# Tuning a nanobody against an FeS cluster biogenesis domain

The starting design was a nanobody (VHH) that sat against an FeS cluster biogenesis domain-containing protein mainly through CDR2 and a long CDR3, with some framework help.

Target: MNIRITDEAKAAIHRLEREDKKVIRIRGTMTNSCSIFVDVDLIWDTYNADDVVYEDEHLIVQMDSFTKDYTGDTLKLDYKTTGFSITTPSETLVYGLSIKK

Starting nanobody: QVQLVESGGGLVQPGGSLRLSCAASGSTLIPVGMGWYRQAPGKQRELVAHIFSNGMKIYADSVKGRFTISRDNAKNTVYLQMNSLKPEDTAVYYCNEVYRDLRGPSGGSGEYYDSWGQGTQVTVSS

Predicted structure:
């Protein structure tokens, strides 16, 4: 898993009033009621060593195996005036996110 | 307007095989994925298999190992290879395509839209 977190995204995360070492999850949720789609969002999370895809001194980013399969092996987490965005080399998966919870 | 046309249904003996096809036309939105659903008389429609635009596949537990979904992107056509058919596979099989519009009313993953075919009958009978 190759994930790039831009300086803009790191700065936006660090401005939030939370603990010094922050844990977030990129969460893919598959619907199963009618048609199949995957909703991708960002949530605050508790540490899970099995799911870590990125770690530095102040930030851990986590994804489960389903979400990794859906997104592929290359991601960018960015921050724009509209909010957080997650892109792959081929498409924008989601934009305008805040970190939930 | 998207049109989905299924073909390949029919009557087959238990243990037999069928291959369903579904061709999509007329879409101006970028498809997210295509899939197959089925509905037996008196039952709710259920997912059989789905293939995402990135090639990831999912199957209902009841068909894993027996059915294979595949896609030909050049033809915008999805296929369902159905092997080792059982009487409980008897149903109308519907093709489905899902589209996404990021310009929807809110951010996030955008708005999702779907289209459905008319269905093709599969009957597995001894």
């Amino acid at each position: 898993m190759n994930i790039r977190i831009t300086d803009e995204a790191k700065a936006a995360i660090h401005r939030l009033e939370r603990e010094d070492k922050k844990v977030i999850r990129i969460r893919g949720t598959m619907t199963n009621s009618c048609s199949i789609f995957v909703d991708v969002d960002l949530i605050w999370d508790t540490y899970n060593a099995d799911d870590v895809v990125y770690e530095d001194e102040h930030l851990i980013v986590q994804m489960d195996s389903f979400t990794k399969d859906y997104t592929g092996d290359t991601l960018k987490l960015d921050y724009k005036t509209t909010g957080f965005s997650i892109t792959t080399p081929s498409e924008t998966l989601v934009y305008g996110l805040s970190i939930k919870k | 307007q998207v049109q989905l046309v299924e073909s390949g249904g029919g009557l087959v003996q238990p243990g037999g095989s069928l291959r369903l096809s579904c061709a999509a036309s007329g879409s101006t939105l970028i498809p997210v994925g295509m899939g197959w659903y089925r509905q037996a008389p008196g039952k709710q429609r259920e997912l059989v298999a789905h293939i995402f635009s990135n090639g990831m596949k999912i199957y209902a537990d009841s068909v894993k190992g027996r059915f294979t979904i595949s896609r030909d992107n050049a033809k915008n056509t999805v296929y369902l290879q159905m092997n080792s058919l059982k009487p409980e596979d008897t149903a109308v099989y519907y093709c489905n395509e899902v589209y996404r519009d990021l310009r929807g009313p809110s951010g996030g993953s955008g708005e999702y839209y779907d289209s459905w075919g008319q269905g093709t009958q599969v009957t597995v009978s001894s």

Numbering runs sequentially along each chain, without an antibody scheme. All structures and effects on binding here were computed, not measured.

CDR2 covered the target's I36, V38 and helical D69 and Y70, while CDR3 followed the target's S35 to V40 and E91 to Y95. Each design was built on the best so far, called the reference, and compared with it.

## CDR2 against the target's I36 and Y70

The first design changed F to L at position 52 and I to A at position 58, and predicted binding was greatly reduced. F52 had rested on the target's I36, V38 and Y70, and I58 on its M30 and I36. No reliable pose emerged, perhaps because the smaller side chains left this hydrophobic patch underfilled.

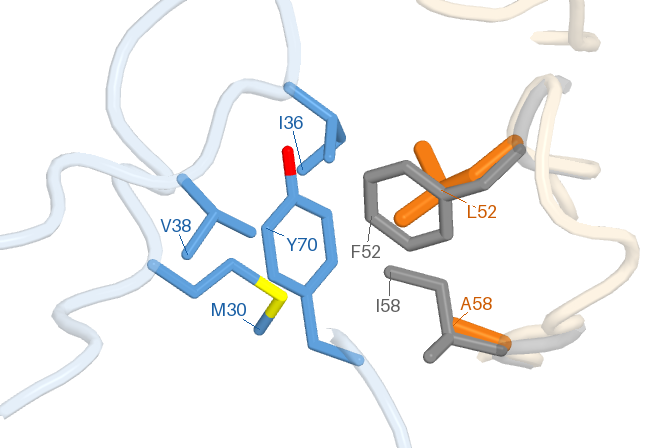
F52L and I58A laid onto the earlier pose near target M30, I36, V38 and Y70, with old side chains gray, new ones orange and target residues blue. Here and below, any dashes link polar atoms that lie close in one sampled model; some don't hold up in repeat predictions, and the text doesn't count them.

N to D at position 54 sharply reduced predicted binding. Asparagine had hydrogen-bonded to the target's Y70 backbone, and the mutant could not be placed with confidence. Aspartate cannot donate a hydrogen bond and would bring negative charge near the target's D69, either of which might explain the loss.

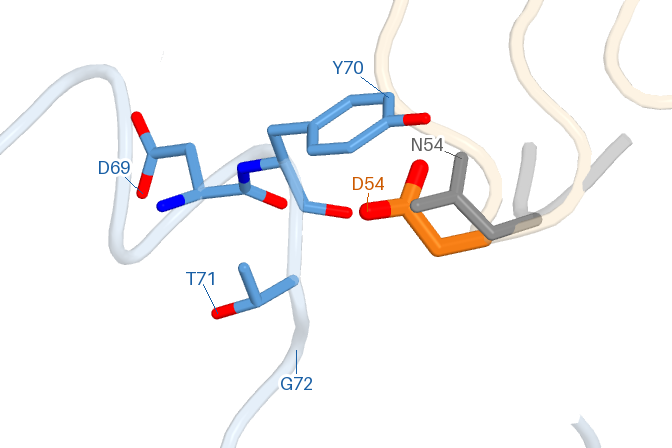
N54D beside target D69, Y70, T71 and G72.

## CDR3 along the target's strands

Predicted binding was essentially unchanged by R to L at position 100, L to F at 102, S to N at 109 and Y to R at 112. Leucine traded R100's salt bridge with target E91 and its backbone bonds for packing on target F37. F102 still touched target Y95, and N109 kept the bond to target V40 but not D39. R112 swapped a bond to the target's V38 backbone for a salt bridge with D39. Gains and losses may have cancelled, and the reference stayed.

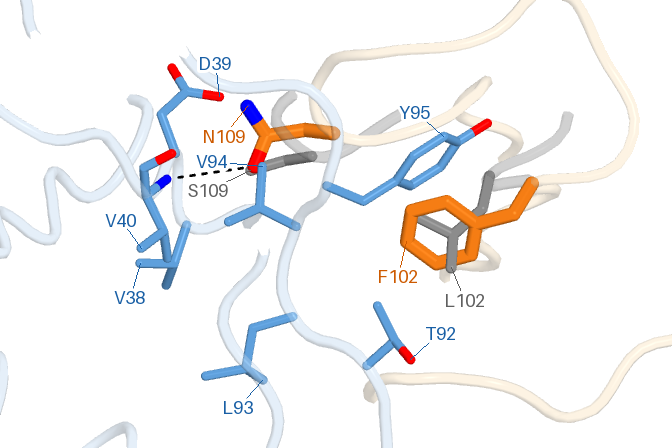
S109N and L102F with target V38 to V40 and T92 to Y95.

## Polar contacts around CDR2

With S to R at position 53, predicted binding improved. Serine had made no lasting contact, whereas arginine reached the target's E91 and formed a salt bridge, the likely source of the gain. The neighbouring N54 also picked up a bond to the target's D69 backbone. This became the reference.

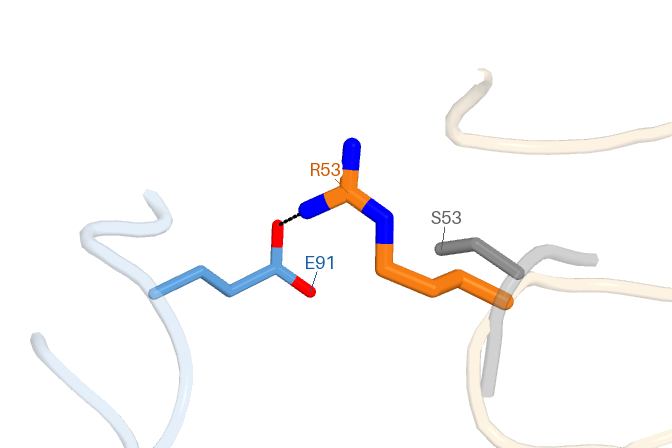
S53R and target E91.

N to S at position 54, together with P to G at 105, improved predicted binding, and both were carried forward. Serine, a neutral donor like asparagine, preserved the bonds to the target's D69 and Y70 backbone. Glycine made a backbone bond to target Y95 where proline had no steady contact, possibly because the loop could bend more freely. The binder's R100 also exchanged its bond to the target's L93 backbone for one to Y70.

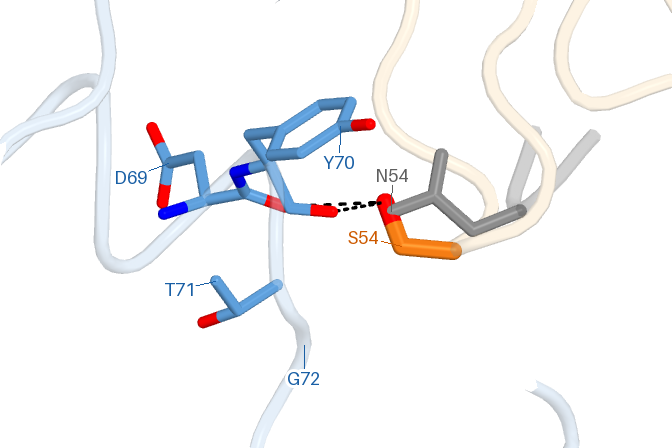
N54S next to target D69 through G72.

## The CDR2 face and the CDR3 loop

Combining F to L at position 52, M to W at 56, G to L at 108 and D to S at 114 reduced predicted binding severely. The original residues had covered the target's hydrophobic patch, lain on its helix, and bonded to its Y95 backbone and S35, respectively. With no trustworthy pose, the damage could not be apportioned.

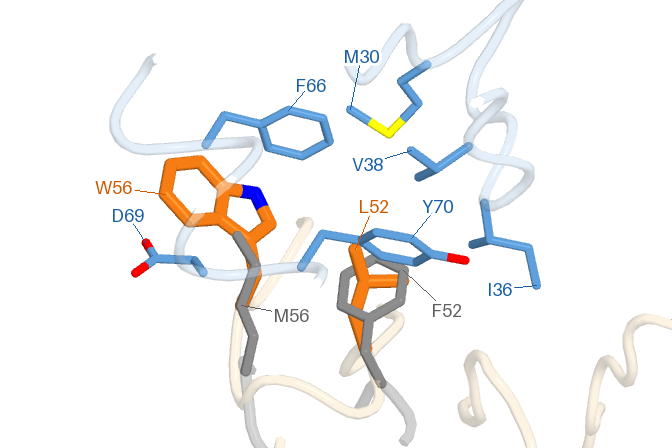
F52L and M56W with target M30, I36, V38, F66, D69 and Y70.

G to V at position 108 with Y to V at 112 also brought a large reduction in predicted binding. V108 lost glycine's backbone bond to target Y95 and only grazed the surface. V112 stayed on target F37 but lost the bond to V38. The binder's S54, N96 and R100 shed hydrogen bonds too, suggesting that the disturbance spread.

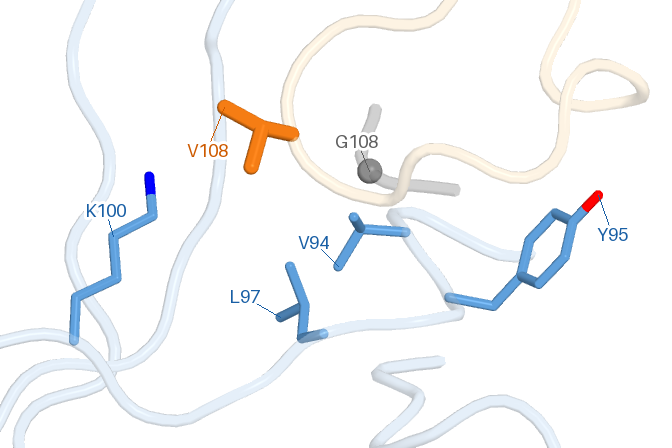
G108V near target V94, Y95, L97 and K100.

M to Y at position 56 and S to N at 109 improved predicted binding, giving a new reference. Tyrosine kept methionine's contacts with target F66 and D69, though not Y70. Asparagine retained the bond to the target's V40 backbone and added packing on D39. The binder's F52 now reached target F66, while I58 left target I36. Neither mutation could be credited alone.

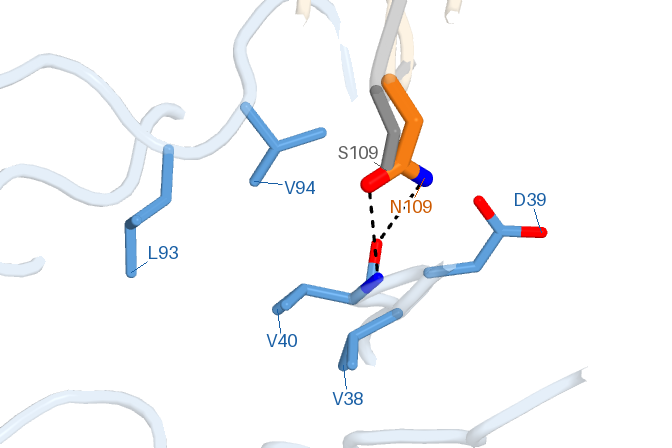
S109N among target V38, D39, V40, L93 and V94.

Predicted binding was much reduced by Y to F at position 56 plus R to D at 100. Phenylalanine packed as tyrosine had. Aspartate, however, lost arginine's salt bridge to target E91 and bond to Y70, and scarcely reached L93. Since leucine had been tolerated here in another combination, repulsion from E91 seemed a likelier cause than the missing bridge alone.

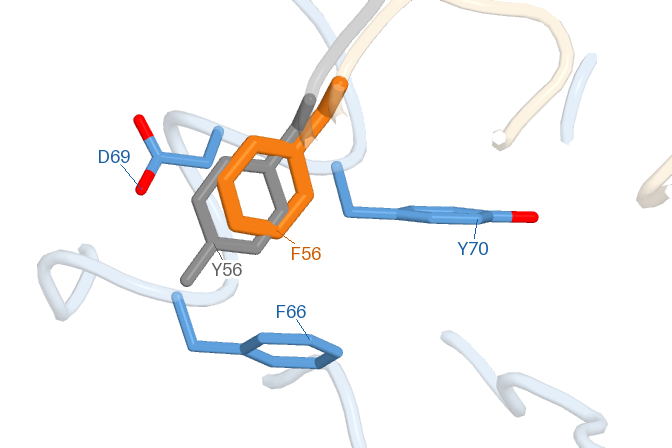
Y56F against target F66, D69 and Y70.

On its own, Y to N at position 112 strongly reduced predicted binding. Asparagine still touched target F37 but lost the bond to the V38 backbone, and the binder's Y37 let go of target C34. Like valine, it was probably too short to make a polar contact here.

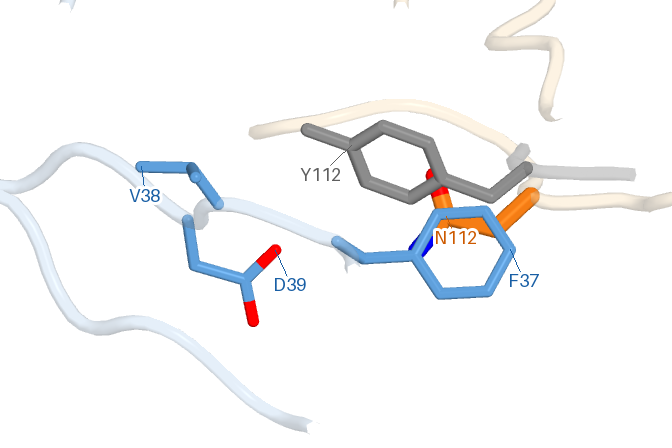
Y112N with target F37, V38 and D39.

## The surface around the target's S35 to V38

F to N at position 52 and D to H at 114 left predicted binding far lower. Asparagine bonded to the target's Y70 backbone but abandoned I36, V38 and F66. Histidine kept the bond to target S35 and touched C34. The lost hydrophobic cover was the more obvious suspect.

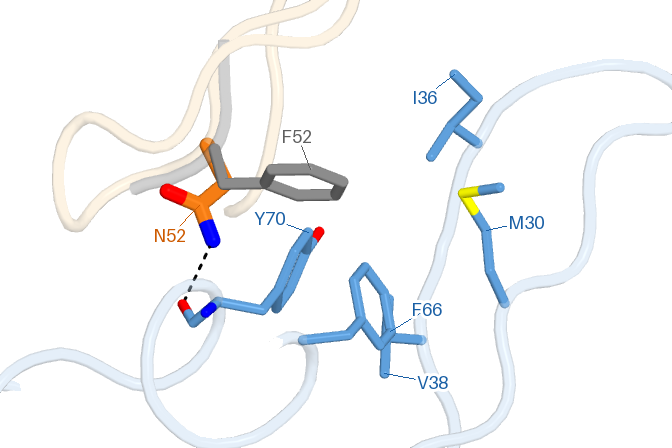
F52N facing target M30, I36, V38, F66 and Y70.

Tested alone, F to L at position 52 reduced predicted binding heavily. Of the target's I36, V38, F66 and Y70, leucine reached only Y70. Hydrophobicity was apparently not enough without the ring's breadth, and this mutation could account for much of the loss in the earlier designs containing it.

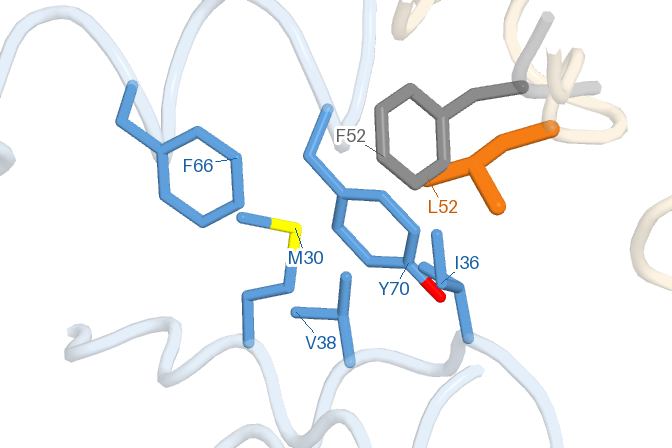
F52L with target M30, I36, V38, F66 and Y70.

V to L at position 98 and D to E at 114 produced a steep reduction in predicted binding. Leucine still lay on target F37, and glutamate still bonded to S35, though without packing against it. Elsewhere, the binder's Y37 lost target C34 and its F52 lost target F66. These modest shifts did not fully explain so large a drop.

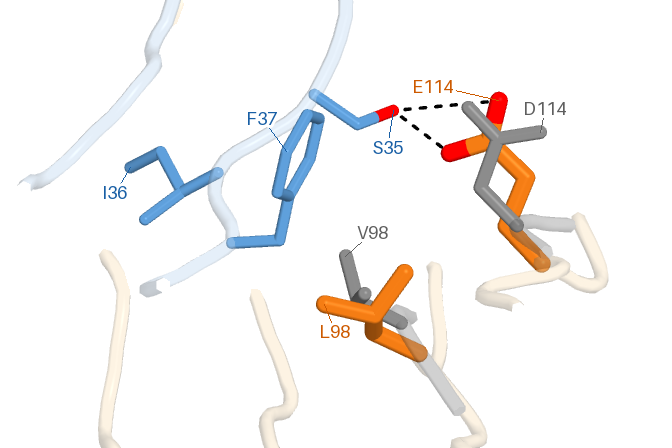
V98L and D114E over target S35, I36 and F37.

## CDR1, CDR3 and their neighbours

The next design changed I to P at position 30, V to T at 32, L to F at 102 and Y to K at 112. Predicted binding improved, and it became the reference. Position 30 had no steady contact either way. Threonine hydrogen-bonded to target E91, which valine had merely brushed, while the binder's R53 and R100 lost their salt bridges to it. F102 gave up a backbone bond but spread across the target's T92 to Y95. K112 stayed on target F37 and paired with D39, and the binder's R100 took over bonding to the target's V38 backbone. Individual contributions could not be separated.

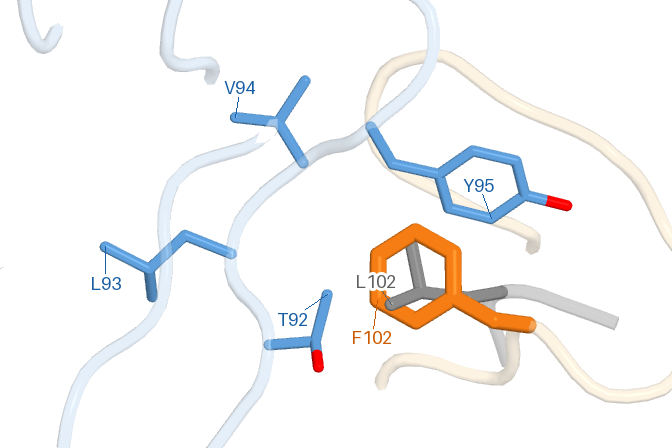
L102F over target T92, L93, V94 and Y95.

Pairing V to I at position 98 with G to V at 108 greatly reduced predicted binding. V98 had sat on target F37 and G108 had bonded to the target's Y95 backbone, but the mutant had no dependable pose. A side chain at 108 may have obstructed that close backbone approach.

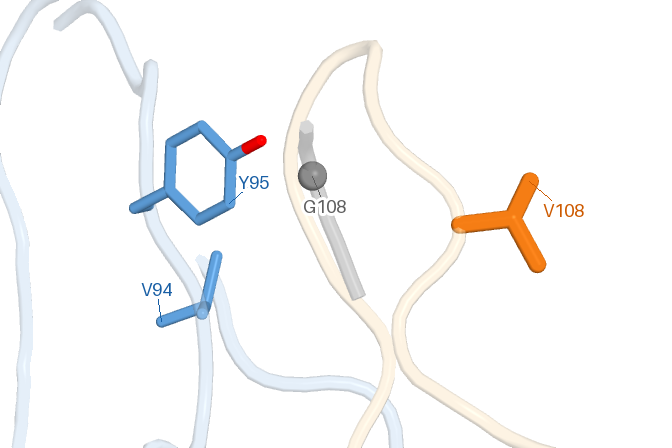
G108V laid onto the earlier pose beside target V94 and Y95.

With H to M at position 50, R to T at 53, V to Y at 98 and D to L at 114, predicted binding was drastically reduced. These positions had contacted the target's I36, S90 and E91, F37, and S35, respectively. Placement was too uncertain to show which loss mattered.

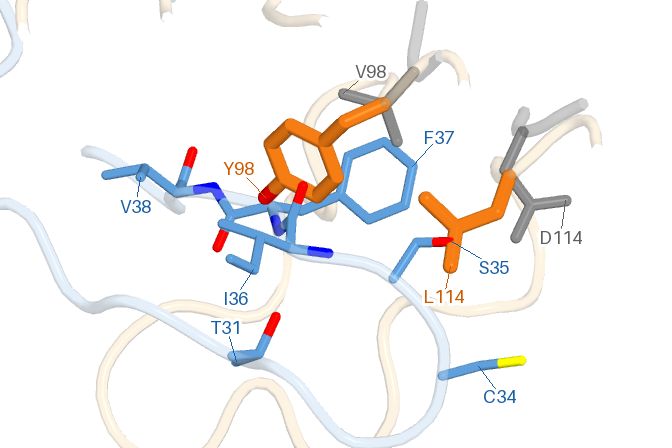
V98Y and D114L laid onto the earlier pose near target T31 and C34 through V38.

## What the target wants

The best design carried I30P, V32T, S53R, N54S, M56Y, L102F, P105G, S109N and Y112K. Its interface was confidently modelled, and its predicted binding was greatly improved over the start.

Best design: QVQLVESGGGLVQPGGSLRLSCAASGSTLPPTGMGWYRQAPGKQRELVAHIFRSGYKIYADSVKGRFTISRDNAKNTVYLQMNSLKPEDTAVYYCNEVYRDFRGGSGGNGEKYDSWGQGTQVTVSS

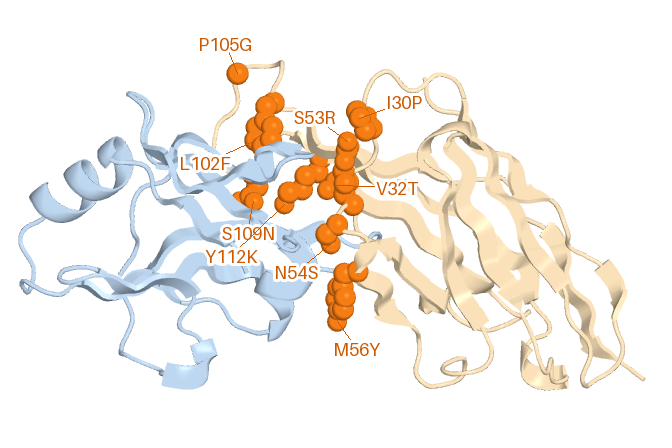
The whole final complex, target pale blue and binder pale orange, with side chains that differ from the start as orange spheres.

In CDR2, the predictions favored phenylalanine at 52 across the target's I36, V38, F66 and Y70, arginine at 53 near E91, and a neutral hydrogen-bond donor at 54. Position 112 did best with a long side chain that lay on target F37 and reached V38 or D39.

Support for other choices came only from combined mutations: threonine at 32 for target E91, aromatics at 56 and 102, asparagine at 109, and glycines at 105 and 108 for backbone bonds to target Y95. Every design that replaced V98, G108 or D114 fared much worse, so keeping them looked safest.

The predictions argued against shrinking 52 or 112 to the short side chains tried, and against aspartate at 54 or, less certainly, 100, both close to acidic target residues.